# Side-chain changes in a minibinder against an ArsR family regulator

The target is an ArsR family transcriptional regulator from Mycobacteriales.

Target sequence: MSGREELLDLADRWAGLFKLLGDPTRLRLLAVMHHRAPGTATVTDLAEATGVRVATASAALRAMEAAGVVSGERVGREVRYTLDNSRIHDVLHHVGFSHDSYSHESLD

Starting binder sequence: SERLRREARRALEEIERDFREAERLPGAEELAVGFAAGRDVVRNAREAFEADVNEGTFFALRVAVMMSKLFIRRFRELVRRKERRARGS

The predicted pose of the binder on its target:
Amino acid sequence: MSGREELLDLADRWAGLFKLLGDPTRLRLLAVMHHRAPGTATVTDLAEATGVRVATASAALRAMEAAGVVSGERVGREVRYTLDNSRIHDVLHHVGFSHDSYSHESLD
Amino acid sequence: SERLRREARRALEEIERDFREAERLPGAEELAVGFAAGRDVVRNAREAFEADVNEGTFFALRVAVMMSKLFIRRFRELVRRKERRARGS
Repeated sequence: MSGREELLDLADRWAGLFKLLGDPTRLRLLAVMHHRAPGTATVTDLAEATGVRVATASAALRAMEAAGVVSGERVGREVRYTLDNSRIHDVLHHVGFSHDSYSHESLD
Repeated sequence: SERLRREARRALEEIERDFREAERLPGAEELAVGFAAGRDVVRNAREAFEADVNEGTFFALRVAVMMSKLFIRRFRELVRRKERRARGS
């Protein structure tokens, strides 16, 4: 792969990621989801954990679902959200939401 | 708190220097959209932090800064690889 092709690939992958995470509310919701088992967090749980109103959390989660960052699964009368984007998962892990808040990092 | 503000200021100064240095490297012009997007994420997180200084807005700022650092690191790695291949070819 040529150096130009590699630069264009970098641009494509990261421009989308930056655009998606330009909202601090989205970042806080993702951080909470990062620490929970997949498919366990409801809109109410996430709103409570992040200190935002339920309506605000709901709107952010729907926007992130439309963008392919989280997935919602209907379980009975509620929807449970999972972070299912590996690049975002890796960024959050690197920032220090790893099992250990210091030292052990790799983006790969 | 005053500690969060000082740490935020330090992180913001550091990432701004990193952006300026990386944007001067060959190939940066082809990544102008990526650099602009990274700067926007940092700016949005900074503004949110300045409007309401707390642990949550500080966390969002740290994530924005780290994303930008990782983008810049990957770009620098590609520049170094290109320079090595140019010498070896």

All structures and effects on binding here are a prediction model's estimates, not measurements.

## The central hydrophobic patch and the target's N-terminal helix

Step 1. Does the V41L variant lose affinity for the target?

Result: No, it gains predicted affinity and becomes the parent sequence, the best design so far, on which further mutations build. On binder helix 2, Val41 touches target Phe18 and Gly22, while leucine keeps only Phe18. The longer nonpolar side chain may fit better against that ring.

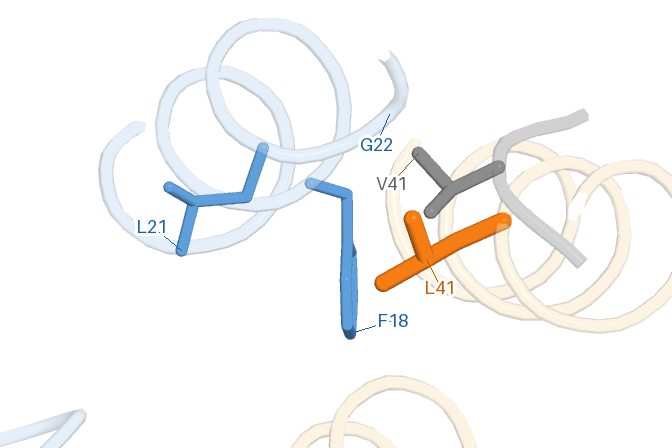
V41L, with the old side chain gray, the new one orange, and target Phe18, Leu21 and Gly22 blue. In every panel, a dashed line is a polar contact in that particular model; the text goes by what most predictions agree on, which may be fewer bonds.

Step 2. Does M67W reduce how well the binder holds the target?

Result: Yes, the predicted hold is greatly reduced. Met67, on binder helix 3, lies among target Trp14, Leu17, Phe18, Leu21 and Val91. Tryptophan yields no reliable model of the complex, perhaps because its rigid rings need too much room.

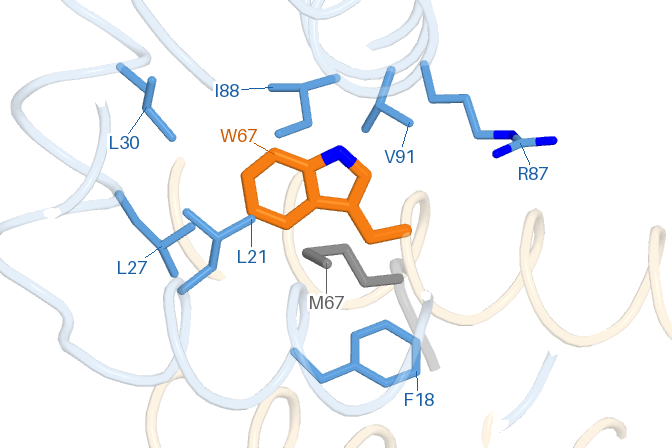
M67W with target residues including Phe18, Leu21 and Val91.

Step 3. How does binding shift, if at all, with L78R?

Result: Predicted binding shifts downward. On binder helix 3, Leu78 meets target Glu6, Leu7 and Leu10. Arginine meets Gly3 and Leu7 instead, and binder Arg81 loses its salt bridge to target Glu6. Despite that nearby acid, the position seems to prefer a hydrophobic side chain.

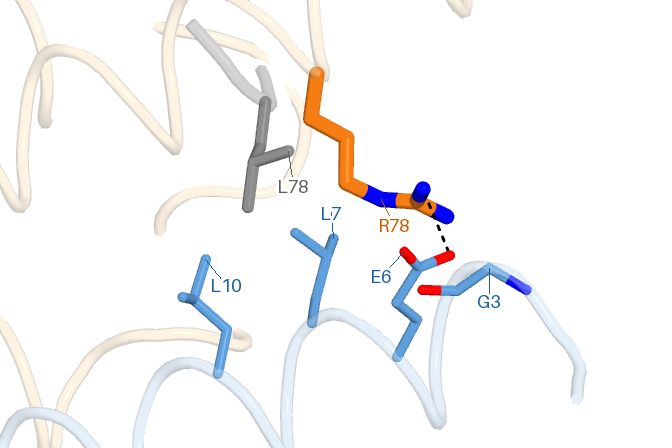
L78R with target Gly3, Glu6, Leu7 and Leu10.

## The middle of binder helices 2 and 3

Step 4. Which binds more tightly, the V63W variant or the parent sequence?

Result: The parent sequence does, by a wide predicted margin. Val63, on binder helix 3, rests against target Leu27 and Val95. The tryptophan variant cannot be placed with confidence, which suggests that space here is limited.

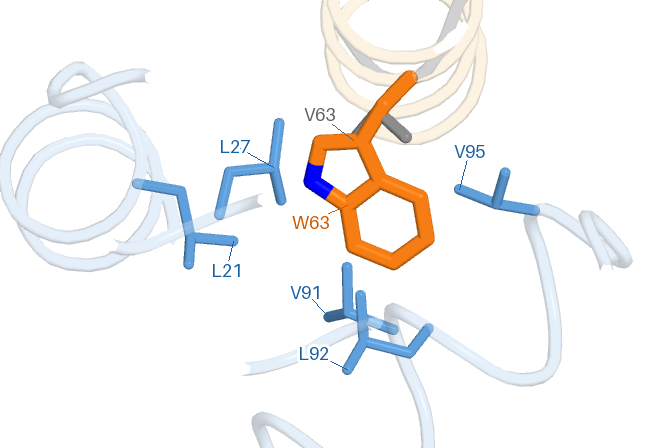
V63W overlaid on the parent's pose, with target residues including Leu27, Leu92 and Val95.

Step 5. How does M66F change affinity for the target?

Result: It is predicted to leave affinity about unchanged, so methionine stays. On binder helix 3, Met66 touches target Val95, whereas phenylalanine touches Val91 and His94. One nonpolar contact surface apparently substitutes for another.

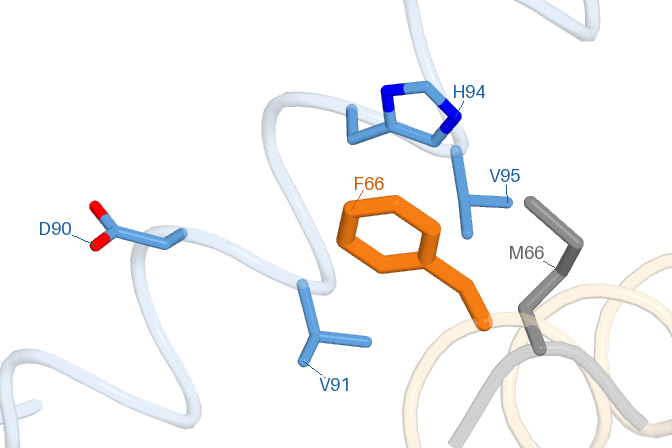
M66F with target Asp90, Val91, His94 and Val95.

Step 6. What happens to affinity when D40E is introduced?

Result: Predicted affinity holds steady, and the mutation is not kept. Neither acid at this position on binder helix 2 makes lasting contact with the target, so an extra methylene group presumably matters little.

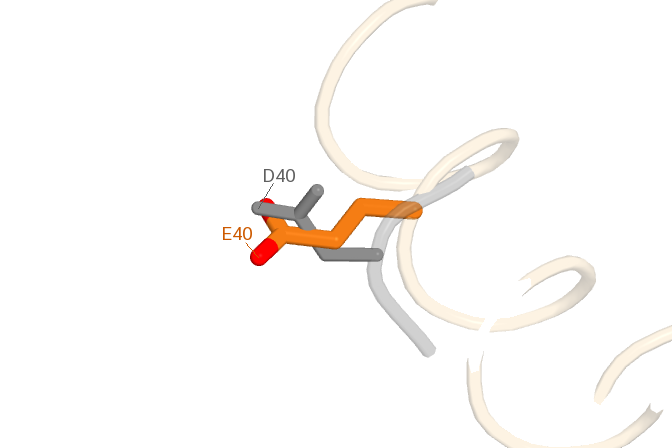
D40E, with no target residue near enough to draw.

Step 7. Does the V63M variant lose affinity for the target?

Result: Yes, it loses predicted affinity. Methionine keeps target Leu27 but trades Val95 for Leu92, while binder Leu41 picks up target Leu21. Together with the tryptophan result, this suggests that compact valine fits better than larger side chains, even flexible ones.

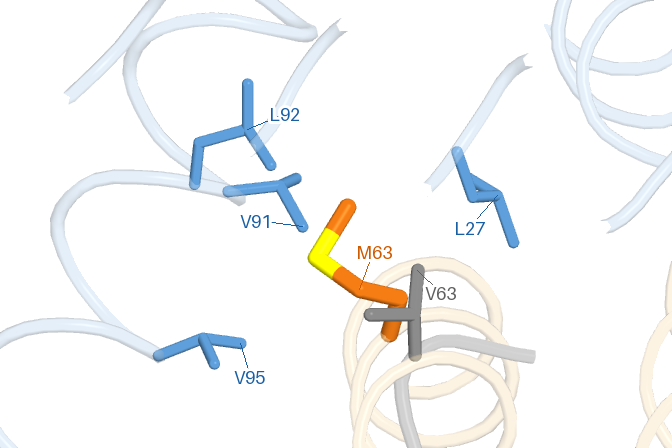
V63M with target Leu27, Val91, Leu92 and Val95.

Step 8. Does G38L loosen the binder's hold on the target?

Result: Yes, the modelled hold is much weaker. Gly38, on binder helix 2, only grazes target Phe18, and leucine gives no dependable bound arrangement. Glycine may be useful because it leaves room for close packing: little contact need not mean an empty pocket.

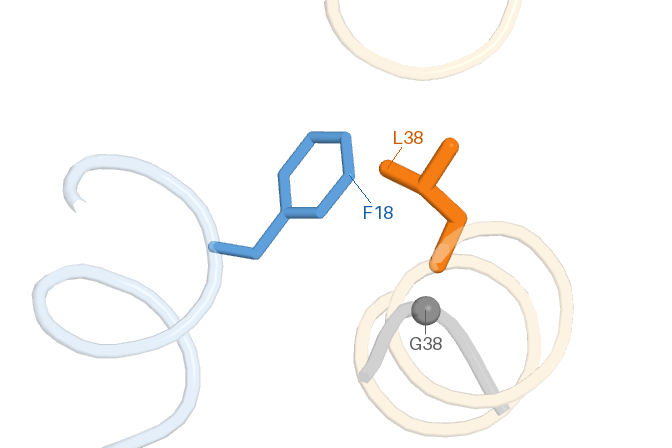
G38L beside target Phe18.

Step 9. How does binding shift, if at all, with L70E?

Result: Computed binding shifts downward. At this site on binder helix 3, both side chains lie against target Trp14, but a carboxylate probably suits that aromatic surface less well. Among other changes, binder Arg74 nears the like-charged target Arg87, and binder Glu30 and Ala37 lose packing against target Arg4 and Ala15, respectively.

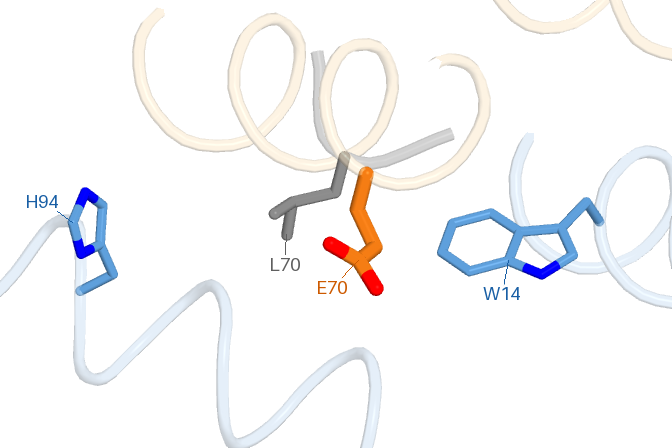
L70E with target Trp14 and His94.

## Along the target's N-terminal helix

Step 10. Which binds more tightly, the K82L variant or the parent sequence?

Result: The variant is predicted to, and it becomes the parent sequence. Lys82, near the end of binder helix 3, has no consistent target partner, while leucine reaches target Gly3 and Leu7. Binder Glu30 also gains target Leu7 and Leu8, although several contacts with target Leu10 disappear. Extending the hydrophobic face plausibly outweighs those losses.

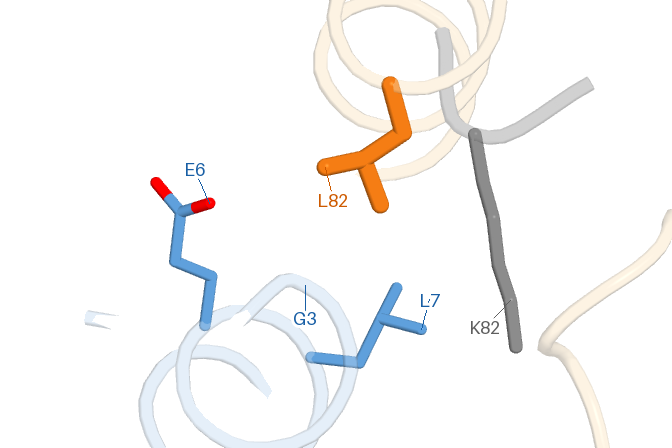
K82L with target Gly3, Glu6 and Leu7.

Step 11. How does M67A change affinity for the target?

Result: It raises predicted affinity greatly and joins the parent sequence. Alanine keeps target Phe18 and Val91 but gives up Trp14, Leu17 and Leu21. Binder Leu31, Val63 and Leu70 gain target Leu10, Leu21 and Asp90, respectively, and binder Arg74 no longer sits near target Arg87. With alanine ahead of methionine and tryptophan far behind, a small residue probably lets the surrounding helices settle together.

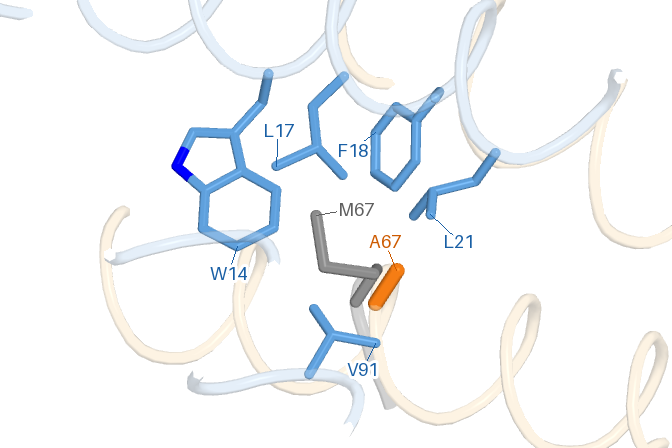
M67A with target Trp14, Leu17, Phe18, Leu21 and Val91.

Step 12. What happens to affinity when L31A is introduced?

Result: Expected affinity holds steady, so leucine stays. On binder helix 2, Leu31 covers target Leu7, Leu10 and Ala11, while alanine merely brushes Leu7 and Ala11. New contacts from binder Val33 to target Ala11 and from binder Phe71 to target Leu10 may compensate.

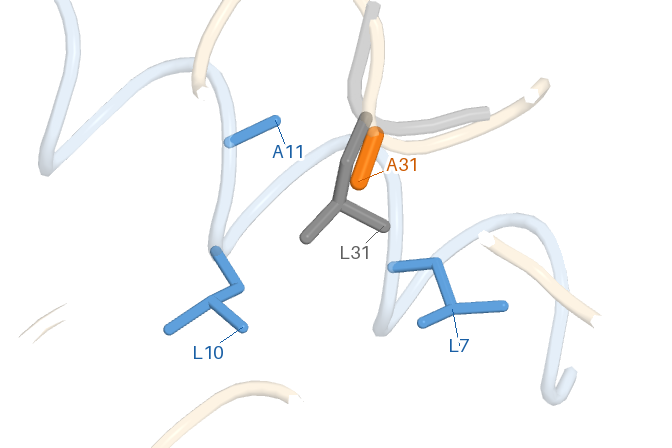
L31A with target Leu7, Leu10 and Ala11.

## Around the central patch and out to the edges

Step 13. Does the R62W variant lose affinity for the target?

Result: Yes, modelled affinity drops. On binder helix 3, both residues touch target Val95 and hydrogen-bond to its backbone, so these contacts do not explain the difference. Losses elsewhere may contribute: binder Leu31 leaves target Leu10, and binder Met66 leaves target Val91.

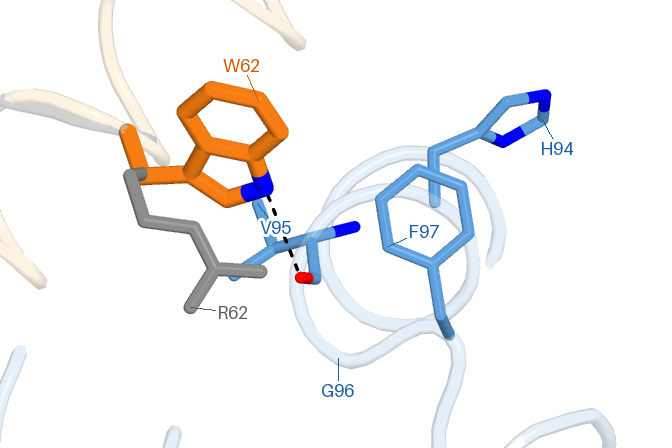
R62W with target His94, Val95, Gly96 and Phe97.

Step 14. Does L41F reduce how well the binder holds the target?

Result: No, the predicted hold is essentially unaffected, and leucine is retained. Binder Leu41 already meets target Phe18 and Leu21, and phenylalanine adds Gly22. Leucine seems large enough to cover this hydrophobic surface.

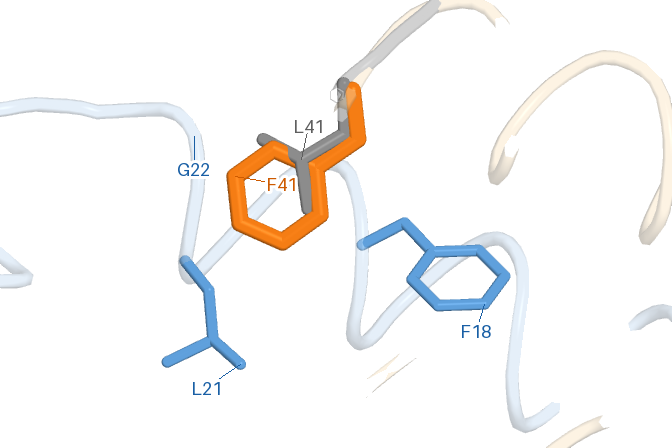
L41F with target Phe18, Leu21 and Gly22.

Step 15. How does binding shift, if at all, with V33L?

Result: Predicted binding does not shift appreciably, so valine stays. On binder helix 2, either side chain only skims target Ala15, and the added carbon apparently finds nothing more to cover.

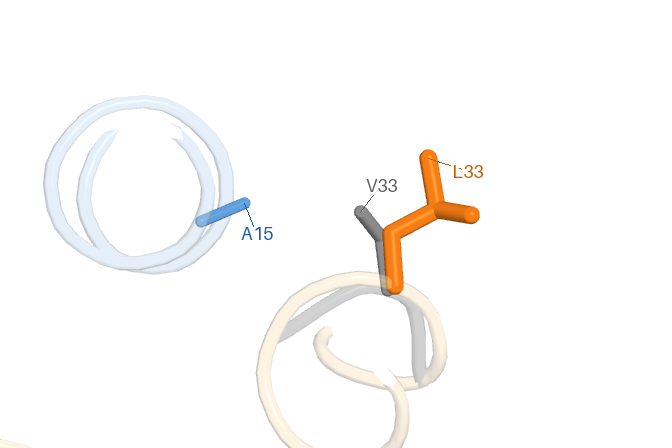
V33L beside target Ala15.

Step 16. Which binds more tightly, the L70R variant or the parent sequence?

Result: Neither; they look equivalent in the prediction, and the parent sequence stands. Binder Leu70 contacts target Trp14, Asp90 and Val91. Arginine keeps Trp14, exchanges Val91 for His94 and forms a salt bridge with Asp90. That pairing may offset the cost of bringing a charge into the interface, whereas glutamate could be repelled by the same acid.

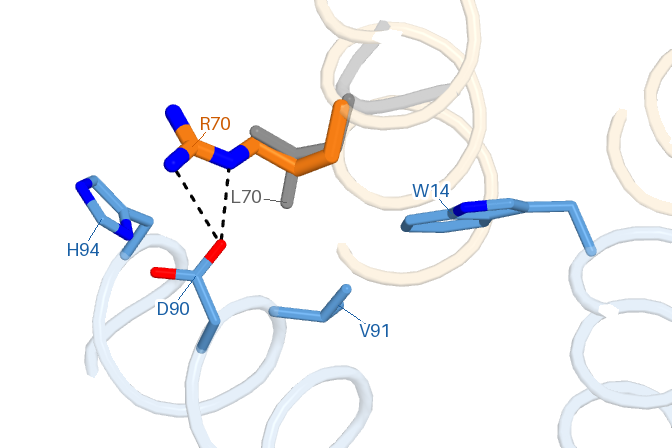
L70R with target Trp14, Asp90, Val91 and His94.

Step 17. How does L78W change affinity for the target?

Result: It leaves predicted affinity about the same and is not carried forward. Tryptophan keeps leucine's contacts with target Glu6 and Leu7, adds Gly3 and hydrogen-bonds to Glu6. However, binder Leu82 loses target Gly3 and Leu7, and binder Arg85 loses its salt bridge to target Glu6. The large ring seems to gain at its neighbours' expense.

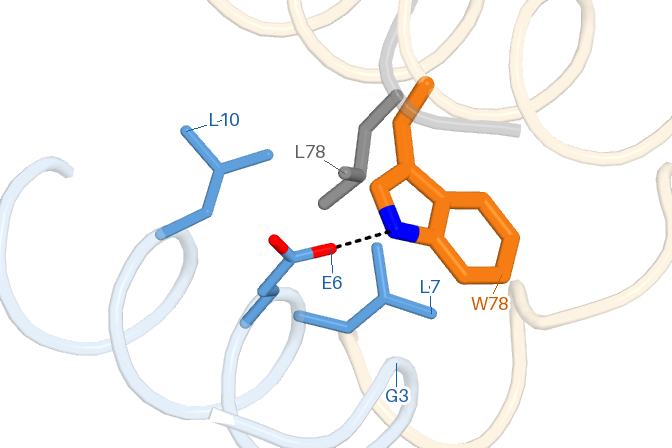
L78W with target Gly3, Glu6, Leu7 and Leu10.

## The whole interface

The best design overall carries V41L, M67A and K82L, and is predicted to bind far better than the starting binder.

Final sequence: SERLRREARRALEEIERDFREAERLPGAEELAVGFAAGRDLVRNAREAFEADVNEGTFFALRVAVMASKLFIRRFRELVRRLERRARGS

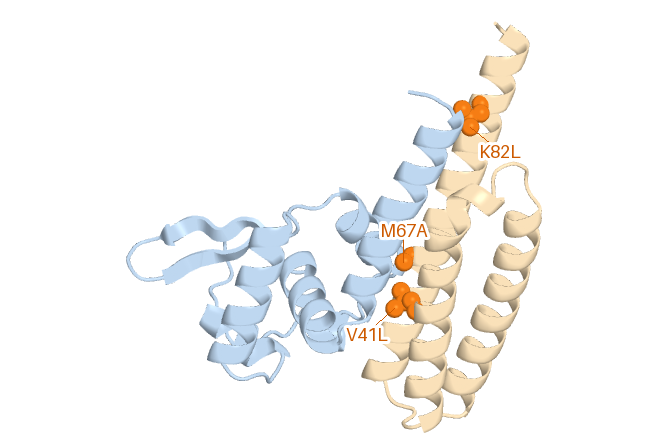
The final complex, with the target pale blue, the binder pale orange, and the V41L, M67A and K82L side chains as orange spheres.

The predictions favor a largely hydrophobic face on binder helices 2 and 3, with small residues at its centre. Binder Gly38 and Ala67 sit by target Phe18, and compact Val63 meets target Leu21 and Leu27. Beside them, leucine or phenylalanine suits binder position 41. Binder Phe59, Phe71 and Phe75 also make contact, though no step tests them.

Toward the target's N-terminus, the predictions favor leucine at binder position 82 and leucine or tryptophan at 78, near target Leu7. Binder Glu30 and Arg85 form modelled salt bridges with target Arg4 and Glu6. Toward the target's C-terminus, arginine is preferred to tryptophan at binder position 62, while 66 accepts methionine or phenylalanine and 70 accepts leucine or arginine.

The predictions argue against glutamate at binder position 70, arginine at 78 and, above all, bulky side chains at 38, 63 and 67.